Scientist: The target is a HEPN domain-containing protein from Longimicrobium sp.

Target sequence: MAFDPERWLDVAEICCSTIPGVSREALLRTALNRAYYAALLALKQRIEAVQGVGAVPAWRTHDAIKQAIRMGGDSFEEIRKDLETLRKAREQADYVLSTEDLQRDSVHLSVTRSRRLIRNRIKALPEAEFRRLRVPRG

Starting minibinder: DEDDDDDFDELMKEMGFSPNFRKIFKALKKFLKASDDDDDEDEEVKKARKLLSKMESAMREFREFMKKAKQ

In silico complex, binder last:
């Protein structure tokens, strides 16, 4: 794939800073959003590189990847754990009504977790593990 | 160019972008437009320019990736 998912993490990293004229809440929620979706995209790219473009349905990418790696056995255990942590952080940010619950350091840890997940687990896992995944269609 | 707005909205939905992403984009442009050349050395202005640059670059590259994948 031509697009590098870590480009979203570069954006997310800066969103963990204070930027005048830009809502702190918007920045931190964006950082969590991009941290999760960068990892999700990295998984989609690994799967589609071996199973073909469109193997992961665009309209249910979240659920399809979640179900596929749940059935991926021990090889995907740490990927499942890290992705779930990122998903929960993003979902909690979506339901938070005030900025007091959004802590800059905690959000930055999520961005760091996503980058390590992509580099050290998703990109490091052998191609054969992604080839054997069963991706639900419907 | 009006057609590009529709493509942008589809891109936003496909990758789970939230309204916050567009809100930041608009706020950055507004802030940097109000911050003229006198503020170029300001650390906060430099950080805002860096974020806008990273967002524009990532969006442009991702948009091209998605257009090729629609074939």
């Amino acid at each position: 794939m031509a697009f590098d998912p870590e480009r979203w993490l570069d954006v997310a990293e800066i969103c963990c800073s204070t930027i005048p004229g830009v809502s702190r809440e918007a920045l931190l929620r964006t950082a969590l959003n991009r941290a999760y979706y960068a990892a999700l995209l990295a998984l989609k790219q690994r799967i589609e590189a071996v199973q073909g473009v469109g193997a992961v349905p665009a309209w249910r990418t979240h659920d399809a990847i979640k179900q596929a790696i749940r059935m991926g056995g021990d090889s995907f255990e740490e990927i499942r754990k890290d992705l779930e942590t990122l998903r929960k952080a993003r979902e909690q940010a979506d339901y938070v009504l005030s900025t007091e619950d959004l802590q800059r350091d905690s959000v930055h840890l999520s961005v760091t977790r996503s980058r390590r997940l992509i580099r050290n687990r998703i990109k490091a896992l052998p191609e054969a593990e992604f080839r054997r995944l069963r991706v639900p269609r419907g | 160019d009006e057609d590009d707005d529709d493509d942008f909205d589809e891109l936003m939905k496909e990758m789970g972008f939230s309204p916050n992403f567009r809100k930041i984009f608009k706020a950055l442009k507004k802030f940097l437009k109000a911050s003229d050349d006198d503020d170029d050395e300001d650390e906060e202005v430099k950080k805002a320019r860096k974020l806008l640059s990273k967002m524009e670059s990532a969006m442009r590259e991702f948009r091209e990736f998605m257009k090729k994948a629609k074939q």

All structures here, and all verdicts on whether binding rises, falls or holds, are computed rather than measured.

The first trial is L51I, in the binder's third helix, where leucine touches the target's V11, I14, C15 and I19. What happens?

Colleague: It is predicted to weaken binding greatly. Isoleucine keeps I14 and I19 but loses V11 and C15. Both side chains are hydrophobic, so the likely problem is shape: branching next to the backbone may suit this patch poorly.

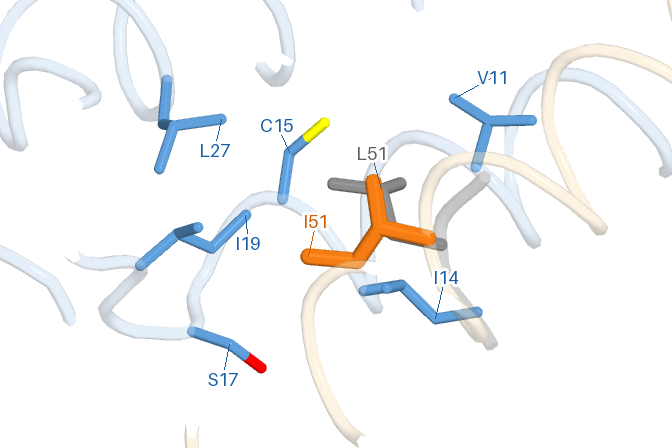
L51I near target V11, I14, C15 and I19, with the old side chain gray, the new one orange and target residues blue. In every panel, a dashed line is a polar contact in that particular model; a bond that most other predictions lack is treated as absent in the text.

Scientist: Next come M15A, G16L, M55L and S57D together. Binder M15 touches target L41 and hydrogen-bonds through the backbone to R34, as G16 does to N33. M55 meets target V11, and S57 hydrogen-bonds to R7.

Colleague: Expected affinity falls sharply, and the binder shifts position. A15 now touches target W8, L55 only grazes V11, and L16 and D57 have no lasting partner. Losing those hydrogen bonds may contribute, but no single change can be blamed.

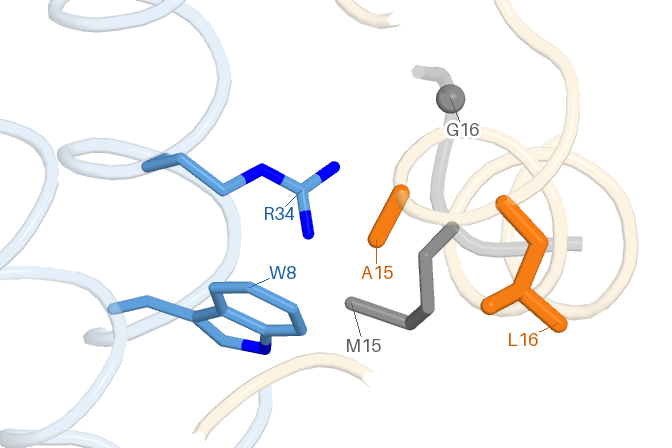
M15A and G16L near target W8 and R34, with the old binder laid onto the new pose.

Scientist: What about L51H, replacing the leucine against target V11, I14, C15 and I19?

Colleague: That is predicted to weaken binding. Of those partners, histidine retains only I14. Its flat, polar ring probably fits the greasy surface less well than leucine.

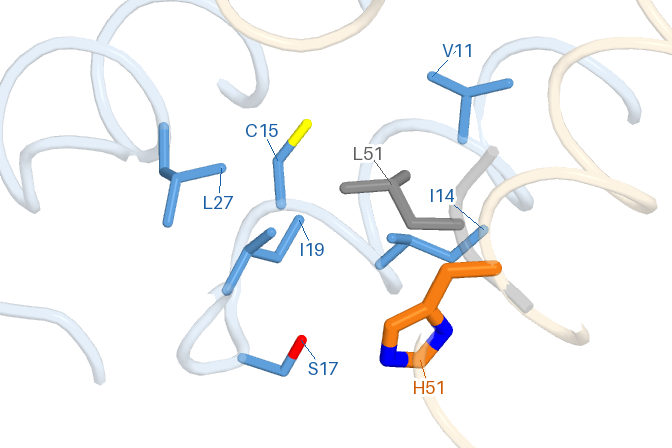
L51H beside target V11, I14, C15 and I19.

Scientist: Take E14D, I24L, F62Q and F65I. Binder E14 skims the target's A58, and I24, in the second helix, sits against target V22, A26, L27 and T30. F62 contacts target F3, W8 and L41, while F65 meets F3.

Colleague: The set is expected to reduce affinity severely. No reliable placement of the binder emerges, so new contacts can't be read. Removing both rings beside target F3 could matter, though the changes aren't separated.

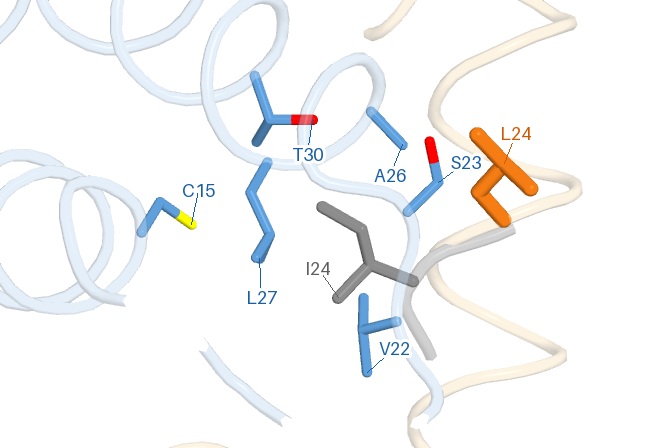
I24L near target V22, A26, L27 and T30, with the variant laid onto the earlier design's pose.

Scientist: And L28H? That second-helix leucine rests on target V22.

Colleague: A large loss of affinity is predicted, and the docking becomes uncertain. A polar ring may be hard to accommodate against valine, or it may disturb the binder's own core.

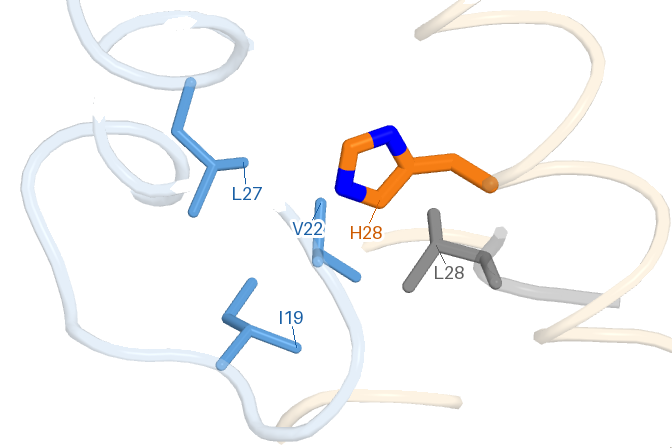
L28H near target I19, V22 and L27, with the variant laid onto the earlier design's pose.

Scientist: How does K47W fare? The lysine, in the third helix, lies along target S17 and I19.

Colleague: It is predicted to weaken binding substantially, leaving no trustworthy binding arrangement. Lysine's flexible chain can follow a loop while its charge stays in water, and a broad, rigid indole perhaps cannot fit there.

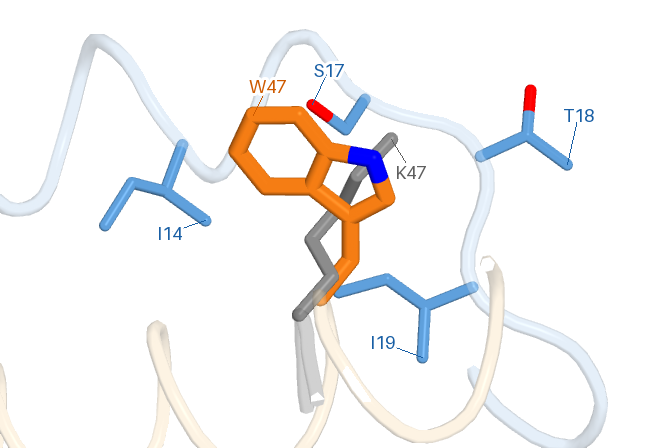
K47W beside target S17, T18 and I19.

Scientist: Now F21L, F31G, E44M and E61Y. Binder F21 touches target W8, and F31 and E44 both meet target P20. E61 contacts target F3 and forms a salt bridge with R7.

Colleague: Together they are expected to reduce affinity drastically, and the binder's position is unresolved. Tyrosine cannot make that salt bridge, and glycine removes a ring while tending to loosen helices. Either might contribute.

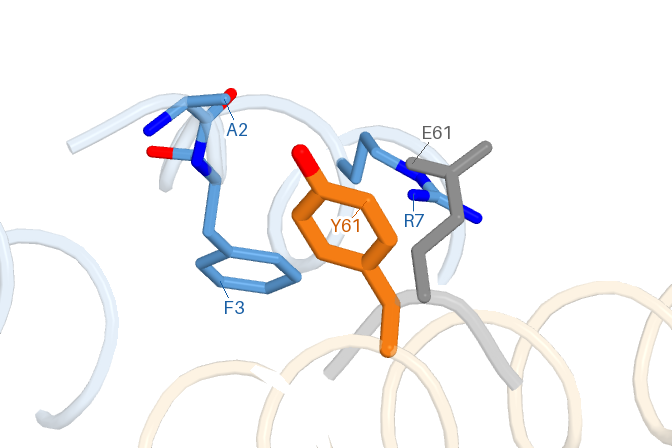
E61Y near target A2, F3 and R7.

Scientist: Another trial combines F17V, F21L, A27G and A58I. The binder's loop residue F17 contacts target W8 and R34. F21 and A58 also touch W8, and A27 meets target V22.

Colleague: Predicted binding is far weaker, again without a dependable pose. Reshaping so much around target W8 may spoil the fit, but the individual effects are unknown.

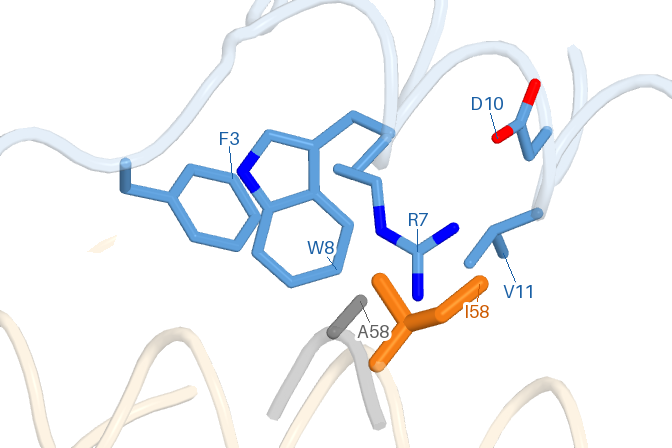
A58I near target F3, R7, W8 and V11.

Scientist: What does F62H do? This third-helix phenylalanine touches target F3, W8 and L41.

Colleague: It is expected to enhance affinity, and this design becomes the incumbent. Histidine keeps F3 and L41 and now hydrogen-bonds to W8. It plausibly preserves a ring's packing while offering a polar partner to the tryptophan. Elsewhere, binder L28 reaches target I19 and binder K54 reaches target D10.

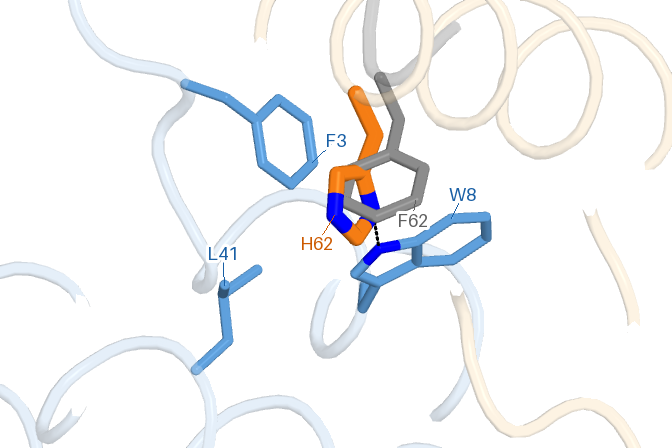
F62H among target F3, W8 and L41.

Scientist: With H62 in place, consider S18E, F21W, K50V and M55L. Binder S18, in the loop, lightly brushes target N33 and D94. F21 meets target W8, K50 meets I14, and M55 meets V11.

Colleague: Against the incumbent, this is predicted to weaken binding markedly. E18 gains a salt bridge to target R90 but sits near the like charge of D94. W21 has no stable target contact, V50 hardly reaches I14, and L55 only skims W8 and V11. The new ion pair probably can't offset the repulsion and looser packing.

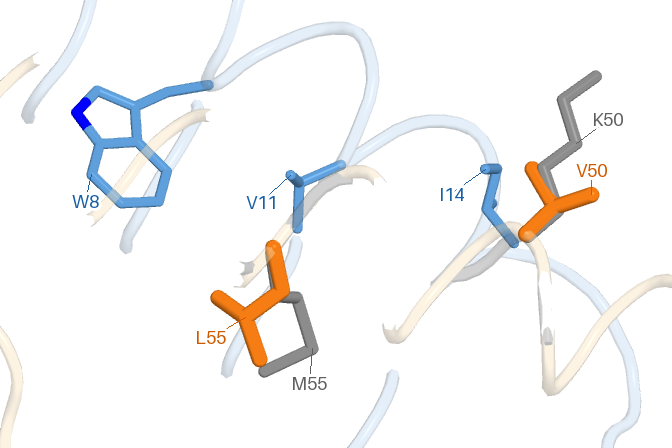
M55L and K50V near target W8, V11 and I14.

Scientist: And A48V, where a third-helix alanine just grazes target I19?

Colleague: Expect reduced affinity. Valine reaches target P20, but binder A27 loses target V22, L28 loses I19, and K47 loses S17. The added bulk may push neighbouring residues away from this target loop.

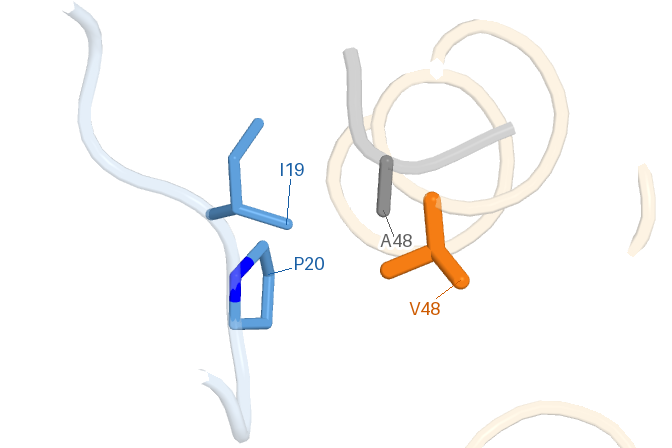
A48V beside target I19 and P20.

Scientist: Then E44Q, L51M, A58G and M59F, all in the third helix. Binder E44 touches target P20, and L51 covers V11, I14, C15 and I19. A58 meets target F3 and W8, and M59 meets W8.

Colleague: A steep drop in affinity is predicted, with no convincing placement on the target. Altering contacts along this helix while inserting a glycine could undermine it, but no one change is isolated.

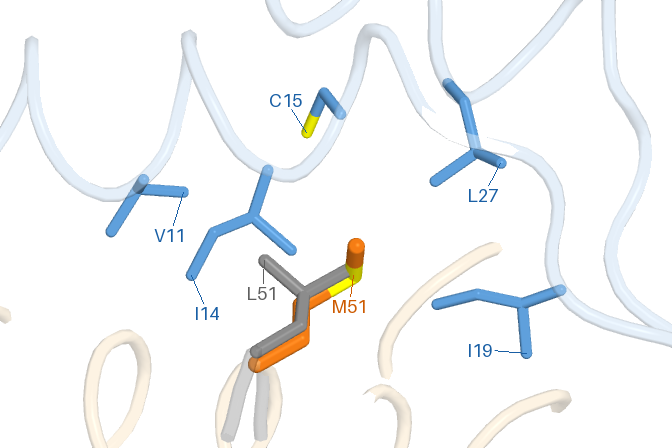
L51M near target V11, I14, C15 and I19.

Scientist: What if the leucine on target V11, I14, C15 and I19 is replaced through L51S?

Colleague: The change is expected to reduce affinity. Serine makes only faint contact with I14 and I19, and binder K47 loses target S17 and I19. Taken with isoleucine and histidine, this suggests the site needs both leucine's hydrophobic bulk and its shape.

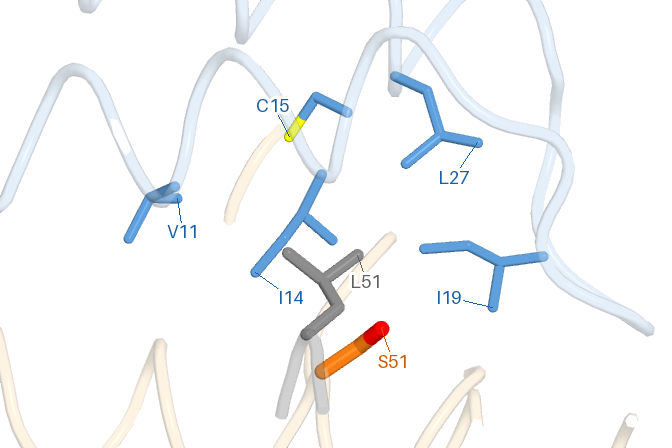
L51S near target V11, I14, C15 and I19.

Scientist: How about A27S, at the second-helix alanine facing target V22?

Colleague: Predicted binding is essentially unchanged, so the incumbent stays, with its alanine. Serine still touches V22, presumably because it is small enough to take the same place.

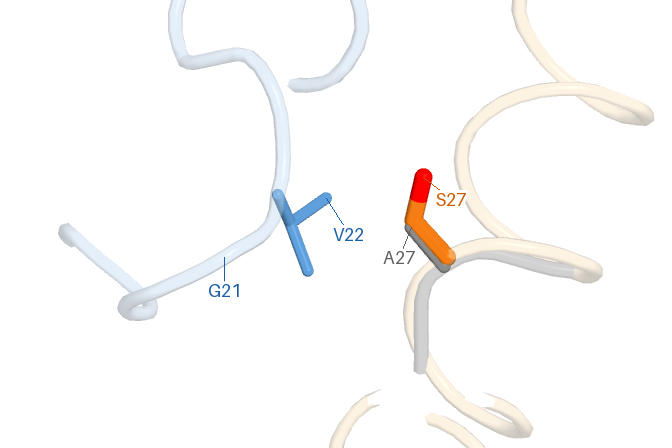
A27S beside target G21 and V22.

Scientist: And S18P? That loop serine has only glancing contact with target N33 and D94.

Colleague: It is predicted to weaken binding. Proline settles against N33, but binder N20 loses target A26 and R29, and F21 trades target W8 for T30. Proline's constrained backbone may reposition the start of the second helix.

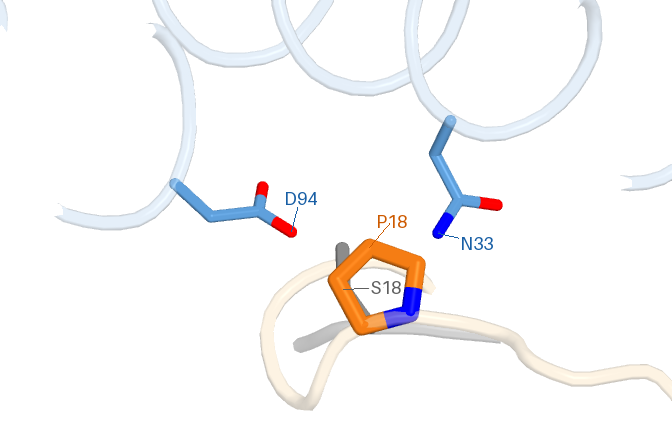
S18P near target N33 and D94.

Scientist: Now G16H, F21A, I24V and A58V. In the incumbent, G16 makes backbone hydrogen bonds to target N33 and R34, and F21 touches target W8. I24 contacts target V22, A26, L27 and T30, while A58 meets F3 and W8.

Colleague: This combination is expected to enhance affinity and becomes the incumbent. H16 keeps the bond to N33, loses the one to R34, and rests against target Y37. A21 makes a backbone hydrogen bond to target T30, and V24 retains V22, A26 and L27. V58 adds target R7 and V11 to its partners. Binder L51 loses target V11, while K54 gains it, despite lying near the like charge of R7. Smaller residues in the second helix may let larger ones elsewhere seat well, but the credit belongs to the whole set.

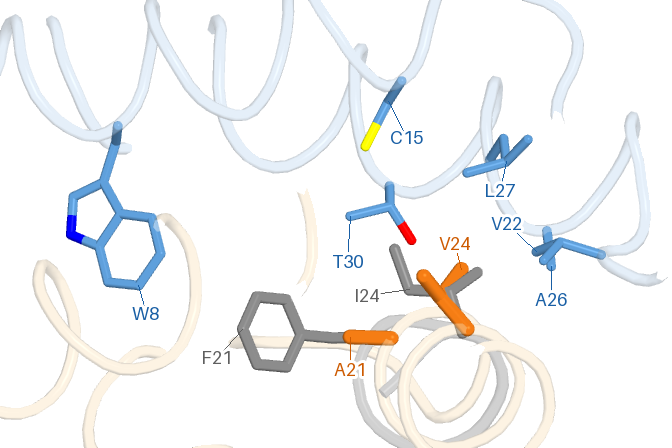
I24V and F21A near target W8, V22, A26, L27 and T30.

Scientist: Which design is best overall?

Colleague: That one, carrying G16H, F21A, I24V, A58V and F62H. It is predicted to bind far more strongly than the start, and its interface is modelled with confidence.

Final sequence: DEDDDDDFDELMKEMHFSPNARKVFKALKKFLKASDDDDDEDEEVKKARKLLSKMESVMREHREFMKKAKQ

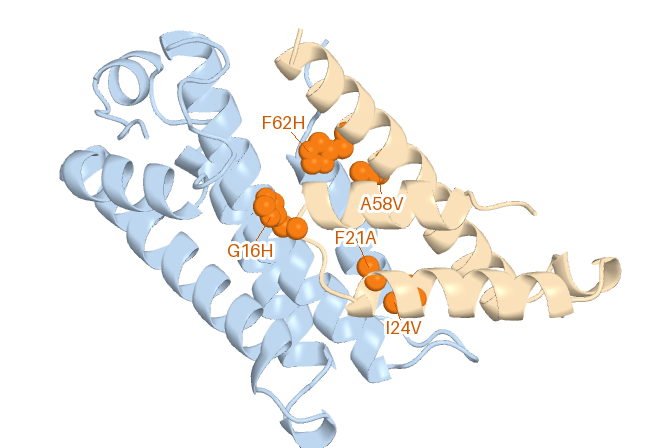
The final complex, with the target pale blue, the binder pale orange and side chains that differ from the start as orange spheres.

Scientist: So what does this target want from a binder?

Colleague: The predictions favor close, mostly hydrophobic packing with well-placed polar partners. Single changes give the clearest evidence: leucine at binder position 51 against target I14, C15 and I19, leucine at 28 against V22, flexible lysine at 47 along S17 and I19, and histidine at 62 to hydrogen-bond with W8. Alanine is preferred to valine at 48, and either alanine or serine suits 27.

Other preferences rest on grouped changes. The favored design surrounds target F3, W8 and V11 with binder M15, F17, M55, V58, M59 and F65, and pairs binder E61 with target R7. It has small residues at 21 and 24, a histidine at 16 against target Y37, and backbone hydrogen bonds to target T30, N33 and R34.

The predictions argue against isoleucine or polar residues at binder position 51, histidine at 28, extra bulk at 47 or 48, and proline at 18. They favor a new contact mainly when the surrounding fit survives.